Engineer: The target is a bacterial DUF86 domain-containing protein: MVKHSLLTAKMMMAEEFIGRVREKLPASFATFETDRDLQDLVLFNLIQAIQTCVDIAAHIISDERMGAAGSMNEFFYRLQEKGVITVDLTQRLVKAVGFRNVCVHGYLDLDFNVAYQAAATGITDLEDFLAAVVRRYLS

The starting nanobody, numbered sequentially along its chain, is: QVQLVESGGGLVQPRGSLRLSCAASGFIRSIHKVSWYRQAPGKEREMVSTIRTITGITNYSDSVKGRFTISRDNAKNTVYLHMNSLKPEDTAVYYCNANGSSSAPWGQGTQVTVSS

A model of the two together, with the target as the first chain:
């Protein structure tokens, strides 16, 4: 199996989306609040970054035969059970999935102050996840 | 705005070694990958190597694989290209680029000349 090449490709995708959020997120909420194009660009990349991290988790679980999972959160709980990620990081990733789901189901009603804070702080959680995967599977 | 400055070029003999530096300043938190490109006279600019800043994943063109190593010093906000076993065909102006896009302009580059 070419597990490392597939995992590496997904990790690079996640890193591209995370990098776009870092590049485009303005220093102030005031700038973010008034620029719809910037809102869409930041949130699209954040949603994609979260989804790609879920896909990485799903790939690892499948390759390691950690059992079936019925939801995005279950992928992260399985990784926690296997010691890939900590309890604290798991809780933060589960919150990221919750935010992604709110965006998918209610984008037009989204509270953009909440979205700004999610982008500003949530990127670190996704980076920590990628670092954990690197330490466990690519180092 | 991110600014990248290349340095470390020079004249070397075949099979020699050289280390290039790409120093970043400005809004450096926006940088998620740094790439080295090179352009020889009369040729198109080509990618040489890339390093990703979150994962540390590196890529190399086939022409430099096994001879060049890309690395990053986070404390100095500098990316290095360690070039070993240099050949005359490595002669070019070397450029670094942030995020592989038009989001940062090309720098002046640094000339590498491998004498025959």
């Amino acid at each position: 199996m070419v597990k490392h090449s597939l995992l590496t490709a997904k990790m690079m995708m996640a890193e591209e989306f995370i990098g776009r959020v870092r590049e485009k997120l303005p220093a102030s909420f005031a700038t973010f609040e008034t620029d719809r194009d910037l809102q869409d660009l930041v949130l699209f990349n954040l949603i994609q970054a979260i989804q790609t991290c879920v896909d990485i988790a799903a790939h690892i679980i499948s390759d390691e035969r950690m059992g079936a999972a019925g939801s995005m959160n279950e992928f992260f709980y399985r990784l926690q059970e296997k010691g890939v990620i900590t309890v604290d990081l798991t809780q933060r990733l589960v919150k990221a999935v919750g935010f992604r789901n709110v965006c998918v189901h209610g984008y037009l009603d989204l509270d953009f102050n909440v979205a700004y804070q999610a982008a500003a702080t949530g990127i670190t959680d996704l980076e920590d996840f990628l670092a954990a995967v690197v330490r466990r599977y690519l180092s | 705005q991110v600014q990248l400055v290349e340095s470390g070029g020079g004249l070397v003999q075949p099979r020699g070694s050289l280390r290039l530096s790409c120093a970043a300043s400005g809004f450096i938190r926006s940088i998620h990958k740094v790439s080295w490109y090179r352009q020889a006279p009369g040729k198109e600019r080509e990618m040489v190597s890339t390093i990703r800043t979150i994962t540390g994943i590196t890529n190399y063109s086939d022409s430099v694989k096994g001879r060049f190593t890309i690395s990053r010093d986070n404390a100095k906000n500098t990316v290095y290209l360690h070039m070993n076993s240099l050949k005359p065909e490595d002669t070019a102006v070397y450029y670094c680029n942030a995020n592989g896009s038009s989001s940062a302009p090309w720098g002046q580059g640094t000339q590498v000349t491998v004498s025959s």

Analyst: All structures and outcomes here are predicted by a model, plausible but unconfirmed by experiment.

Engineer: The first step changes the binder's Thr55 to Ile and Asn59 to Val, both in CDR2. What happens?

Analyst: The pair is predicted to weaken binding. Thr55 hydrogen bonds to the target's Glu15 through backbone and side chain and rests against Leu130 and Val134, while Asn59 only grazes Met12. Ile lacks Thr's hydroxyl, which may matter, but the variant has no reliable pose and neither change is isolated.

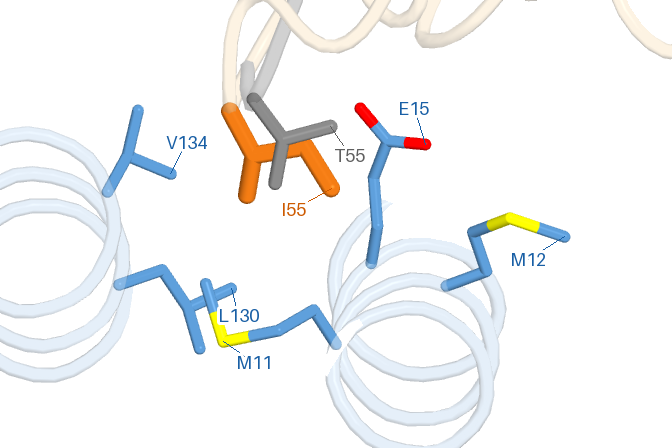
Thr55 to Ile near the target's Glu15, Leu130 and Val134, with the old side chain gray, the new one orange and target residues blue. Dashes in these pictures mark polar contacts in a single prediction; the text goes by what most predictions agree on, which may be fewer bonds.

Engineer: What about Ser30 to Tyr in CDR1, with Asn59 to Arg?

Analyst: Binding is predicted to weaken sharply. Ser30 lies against the target's Glu23, and both replacements are much larger. Crowding is possible, but the model cannot place this variant with confidence, so the cause stays open.

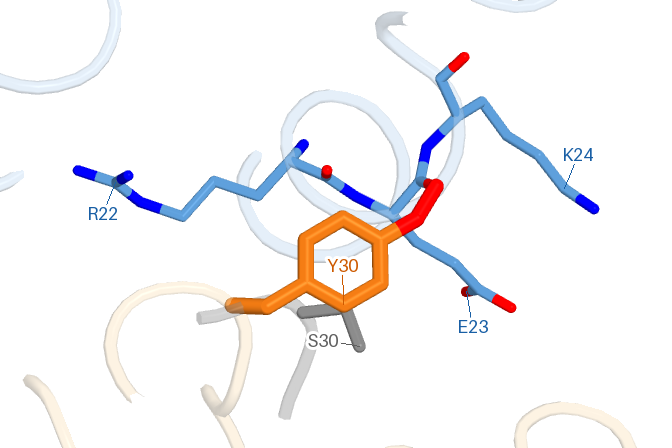
Ser30 to Tyr beside the target's Arg22, Glu23 and Lys24.

Engineer: And Arg52 to Tyr with Ile54 to Val, in CDR2?

Analyst: These are predicted to strengthen binding, and they become the baseline. Tyr52 trades Arg's salt bridge to the target's Glu16 for a hydrogen bond, and packs against Glu16 as well as Met12 and Glu15. Val54 keeps the backbone hydrogen bond to Glu15 and contact with Glu127, but gives up Ile18 and Leu130. A broad ring with a polar tip plausibly suits this partly greasy, partly acidic surface, though either change could supply the gain.

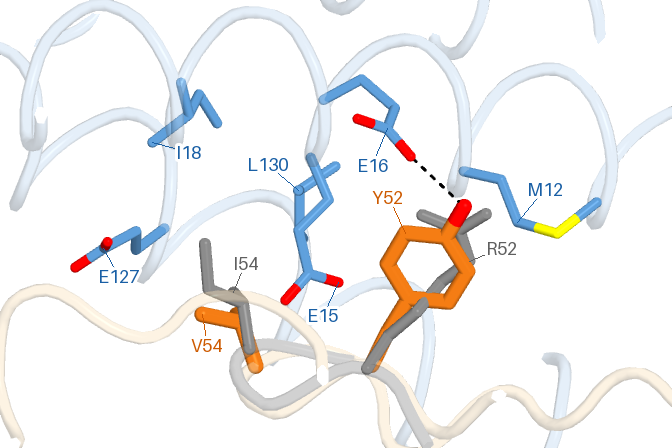
Arg52 to Tyr and Ile54 to Val among the target's Met12, Glu15, Glu16, Ile18, Glu127 and Leu130.

Engineer: Between those two sits Thr53. What does Thr53 to Arg do?

Analyst: It is predicted to strengthen binding and is carried forward. The backbone hydrogen bond to the target's Glu15 stays, and the long, positive side chain adds a salt bridge to Glu127. That attraction apparently outweighs coming close to the target's positive Arg22.

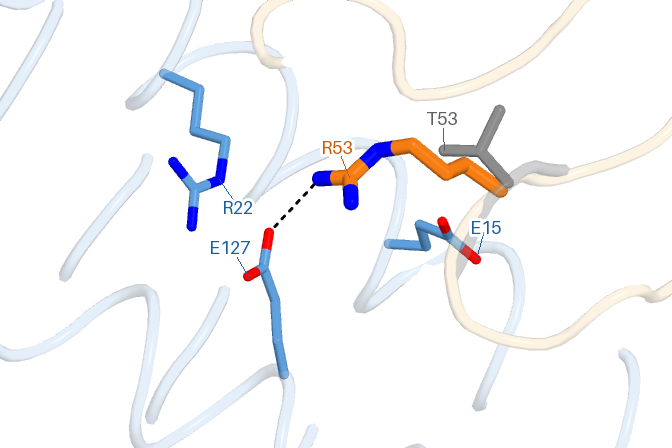
Thr53 to Arg with the target's Glu15, Arg22 and Glu127.

Engineer: How do Tyr52 to Asp and Val54 to Ala fare?

Analyst: They are predicted to weaken binding greatly. No dependable pose emerges, so any explanation is inference. Asp would put negative charge near the target's Glu15 and Glu16 while removing the ring, and Ala would offer less surface to Glu15 and Glu127.

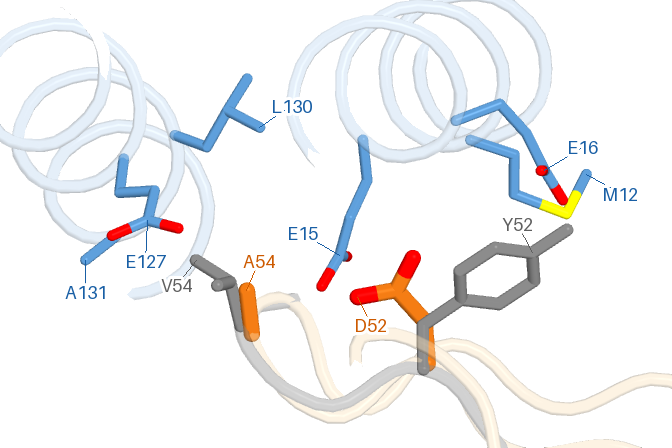
Tyr52 to Asp and Val54 to Ala, laid onto the earlier design's pose near the target's Met12, Glu15, Glu16 and Glu127.

Engineer: Further along CDR2, what about Ile57 to Val?

Analyst: The change is predicted to weaken binding. Both side chains touch the target's Thr8 and Met12, so the contacts alone don't explain it. Val is one carbon shorter and may fill this largely nonpolar patch less snugly.

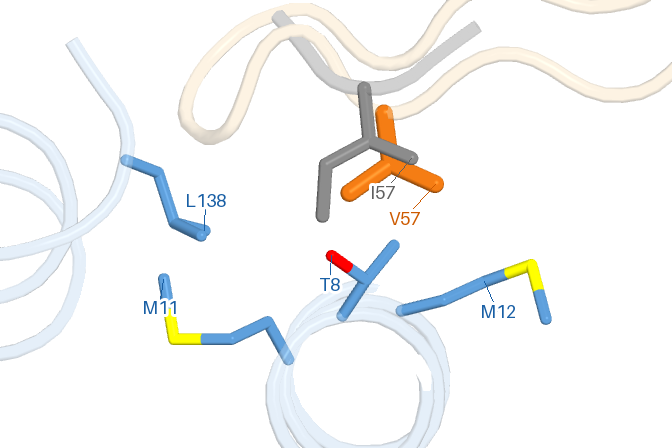
Ile57 to Val near the target's Thr8, Met11, Met12 and Leu138.

Engineer: And Lys33 to Leu, in CDR1?

Analyst: Weaker binding is predicted. Lys33 lies against the target's Glu16 and forms a salt bridge with it, whereas Leu hardly reaches it. A shorter, uncharged side chain has little to offer a carboxylate, which likely accounts for the loss.

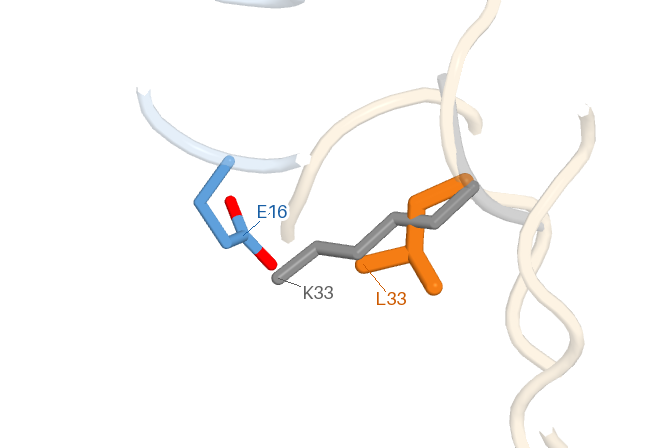
Lys33 to Leu opposite the target's Glu16.

Engineer: What does Thr55 to Phe do?

Analyst: It is predicted to weaken binding substantially. The ring retains Thr's contacts with the target's Met11, Leu130 and Val134 and adds packing on Glu15, Glu127 and Ala131. However, this position's hydrogen bonds to Glu15 disappear, as does the one from the binder's Arg53 backbone. Extra packing seems a poor exchange for that anchoring, which also fits the earlier result with Ile.

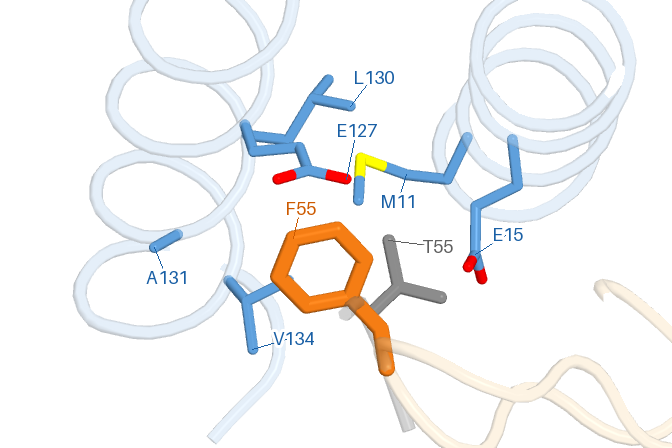
Thr55 to Phe among the target's Met11, Glu15, Glu127, Leu130, Ala131 and Val134.

Engineer: The next step pairs Arg29 to Ser in CDR1 with Asn99 to Tyr in CDR3.

Analyst: Together they are predicted to weaken binding. Ser29 removes a positive charge near the target's Arg22, which ought to ease repulsion, and position 99 only brushes Glu23 as either Asn or Tyr. These contacts don't account for the decline.

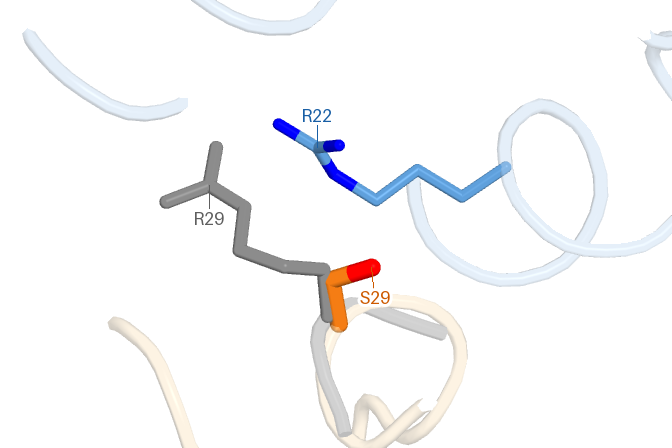
Arg29 to Ser near the target's Arg22.

Engineer: What about His32 to Tyr in CDR1, with Ser102 to Arg in CDR3?

Analyst: This pair is predicted to strengthen binding and becomes the baseline. Like His, Tyr32 hydrogen bonds to the target's Glu16 and packs on Glu16 and Gly19, though it loses Glu15. Position 102 makes no lasting contact before or after. Elsewhere, the binder's Ile57 gains Met11, Asn99 settles against Glu23, and Arg29's close approach to Arg22 eases. The gain may reflect better overall seating, but neither change can be credited alone.

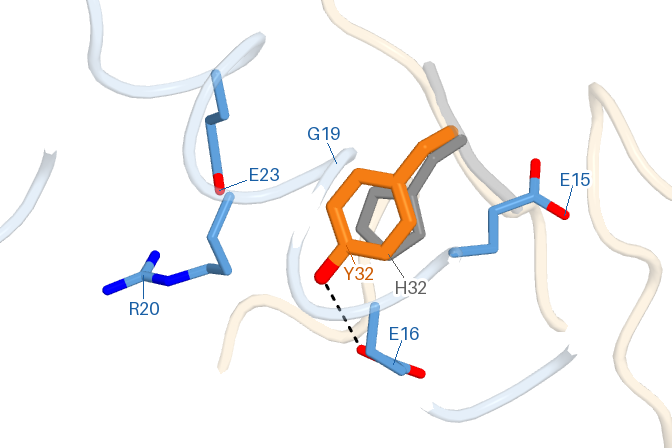
His32 to Tyr with the target's Glu15, Glu16, Gly19, Arg20 and Glu23.

Engineer: And Tyr32 to Ser together with Tyr52 to Leu?

Analyst: Predicted binding becomes much weaker. Each tyrosine packs against the target's Glu16 and hydrogen bonds to it. Ser is probably too short to do the same, and Leu has no polar tip. With no trustworthy pose for the variant, that remains an inference.

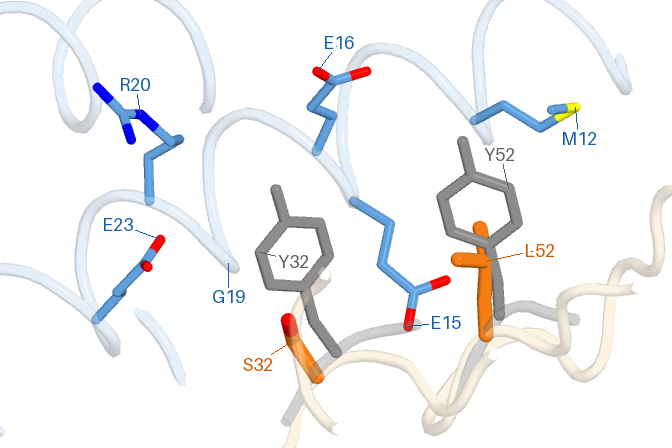
Tyr32 to Ser and Tyr52 to Leu near the target's Met12, Glu15, Glu16 and Gly19.

Engineer: What does Arg29 to Ser do by itself?

Analyst: Predicted binding is essentially unchanged, so the baseline stays. Either residue only skims the target's Arg22. This suggests Asn99 to Tyr was the costly part of the earlier pair, although the baseline has changed since.

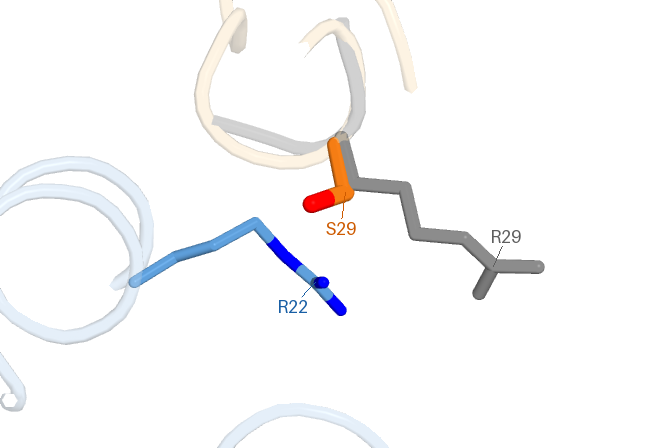
Arg29 to Ser beside the target's Arg22.

Engineer: Suppose Arg29 to Ser comes with Ser30 to Thr?

Analyst: Binding is predicted to stay about level. Ser29 remains marginal, and Thr30 rests on the target's Glu23, which Ser30 only grazes in the baseline. Meanwhile, the binder's Ile57 loses Met11. These small shifts may offset each other, and neither change is kept.

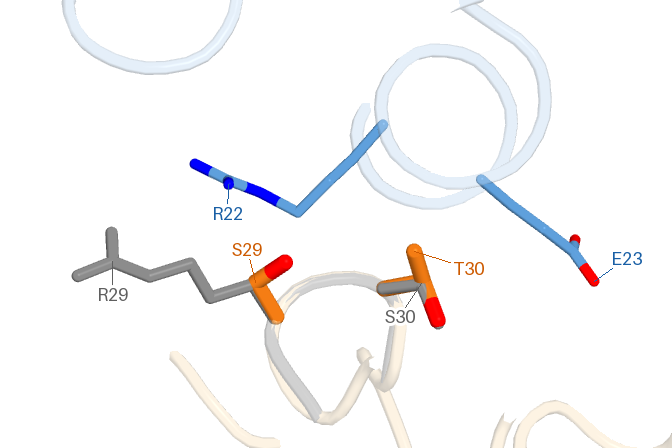
Arg29 to Ser and Ser30 to Thr beside the target's Arg22 and Glu23.

Engineer: And Ser30 to Thr alone?

Analyst: It makes no appreciable difference to predicted binding. Thr, like Ser, has only glancing contact with the target's Arg22 and Glu23. This edge of the interface seems to tolerate either small hydroxyl side chain.

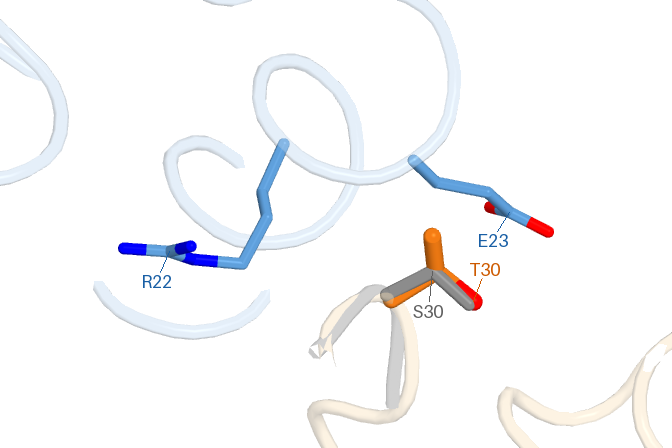
Ser30 to Thr near the target's Arg22 and Glu23.

Engineer: How about Ser30 to Asn with Tyr52 to Gln?

Analyst: That is predicted to weaken binding markedly. Asn30 just brushes the target's Arg22. Gln52 still packs on Met12 and Glu15 and finds a hydrogen bond to Met12's backbone, but loses both its packing and its hydrogen bond with Glu16. The binder's Asn99 also leaves Glu23. Losing Glu16 is a plausible cause, though the changes aren't separated.

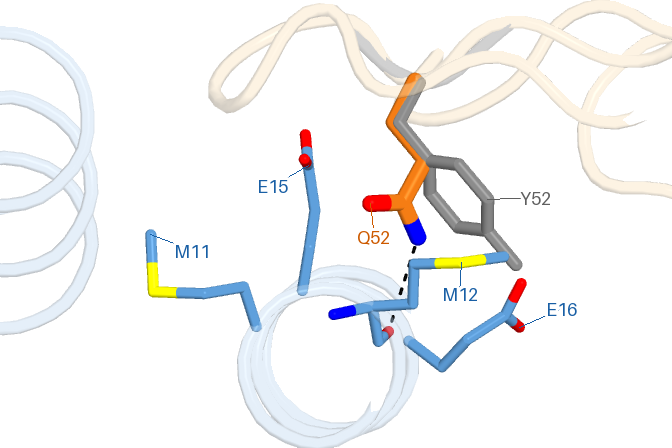
Tyr52 to Gln with the target's Met11, Met12, Glu15 and Glu16.

Engineer: What happens with Tyr52 to His?

Analyst: A large drop in binding is predicted. His keeps a hydrogen bond to the target's Glu16 and packing on Met12 and Glu15, yet no longer packs against Glu16. The binder's Ile57 also loses Met11, and Asn99 loses Glu23. The hydrogen bond alone appears insufficient, and Tyr's larger ring may help seat the whole interface.

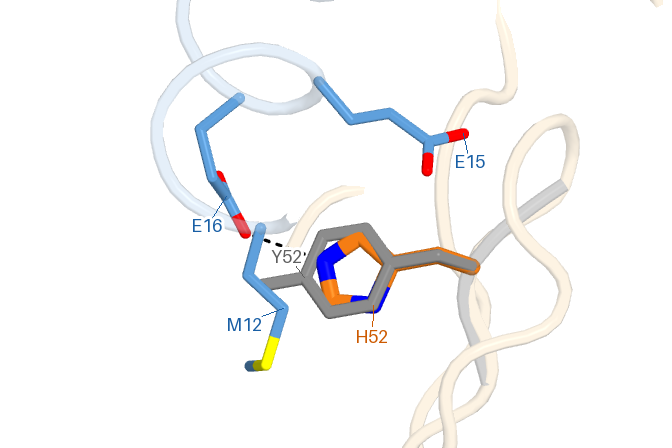
Tyr52 to His with the target's Met12, Glu15 and Glu16.

Engineer: And Ser30 to Thr with Ser103 to Gly, in CDR3?

Analyst: Predicted binding holds roughly steady, and the baseline stands. Thr30 leans on the target's Glu23, while position 103 has no persistent contact as Ser or Gly. Once more, a closer touch at position 30 brings no clear benefit.

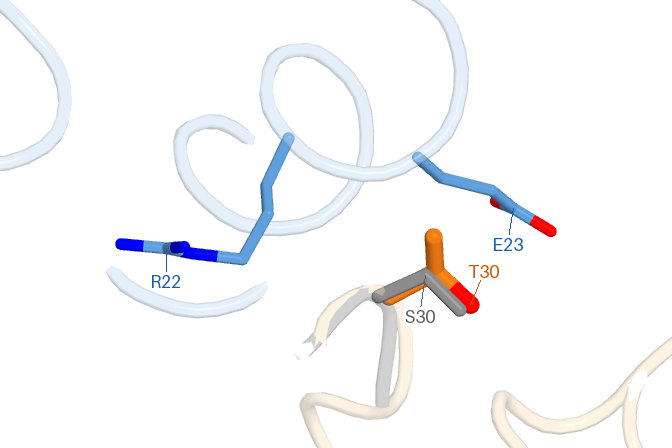
Ser30 to Thr alongside the target's Arg22 and Glu23.

Engineer: What about Ile57 to Val with Asn99 to Ser?

Analyst: They are predicted to weaken binding severely. Val57 keeps the target's Thr8 and Met12 but loses Met11, and the shorter Ser99 no longer reaches Glu23. Val57 alone was already unfavorable on an earlier baseline, so the larger drop suggests Asn99 contributes too.

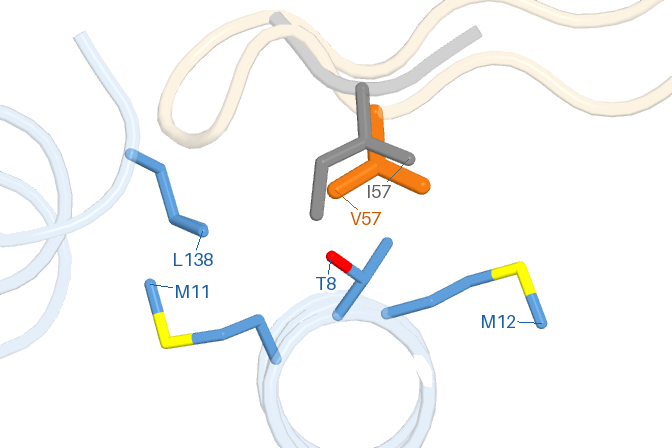
Ile57 to Val beside the target's Thr8, Met11, Met12 and Leu138.

Engineer: Which design is best overall?

Analyst: The one carrying His32 to Tyr, Arg52 to Tyr, Thr53 to Arg, Ile54 to Val and Ser102 to Arg. It is predicted to bind far more strongly than the start, with a confidently modelled interface: QVQLVESGGGLVQPRGSLRLSCAASGFIRSIYKVSWYRQAPGKEREMVSTIYRVTGITNYSDSVKGRFTISRDNAKNTVYLHMNSLKPEDTAVYYCNANGSRSAPWGQGTQVTVSS

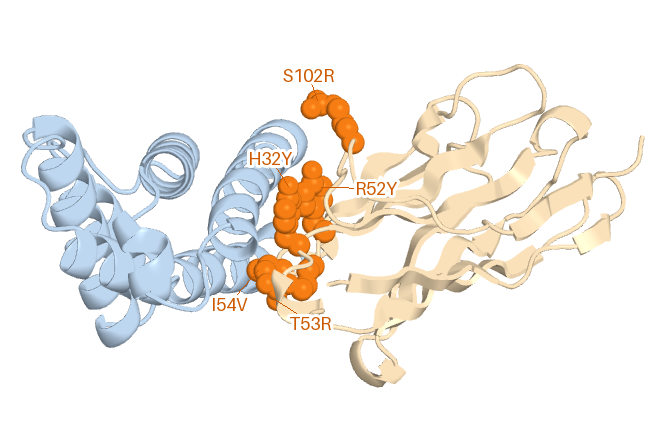
The whole final complex, with the target pale blue, the binder pale orange and side chains that differ from the start as orange spheres.

Engineer: So what does this target want from a binder?

Analyst: The predictions favor a binder whose CDR1 and CDR2 grip the acidic residues of a helical face. The target's Glu15 takes backbone hydrogen bonds from binder positions 53 to 55, plus one from Thr55's small, polar side chain. Its Glu16 is best served by a positive Lys33 and by tyrosines at 32 and 52, which combine packing with hydrogen bonding. Arg53 pairs with the target's Glu127, with Val54 packed alongside. Ile57 covers the target's Thr8, Met11 and Met12, and Asn99 appears useful against Glu23.

The predictions argue against large nonpolar residues at binder position 55, smaller or acidic replacements for Tyr52, losing the charge at 33 and shortening Ile57. Positions 29, 30 and 103 accept the small residues Ser, Thr and Gly respectively, with no predicted gain.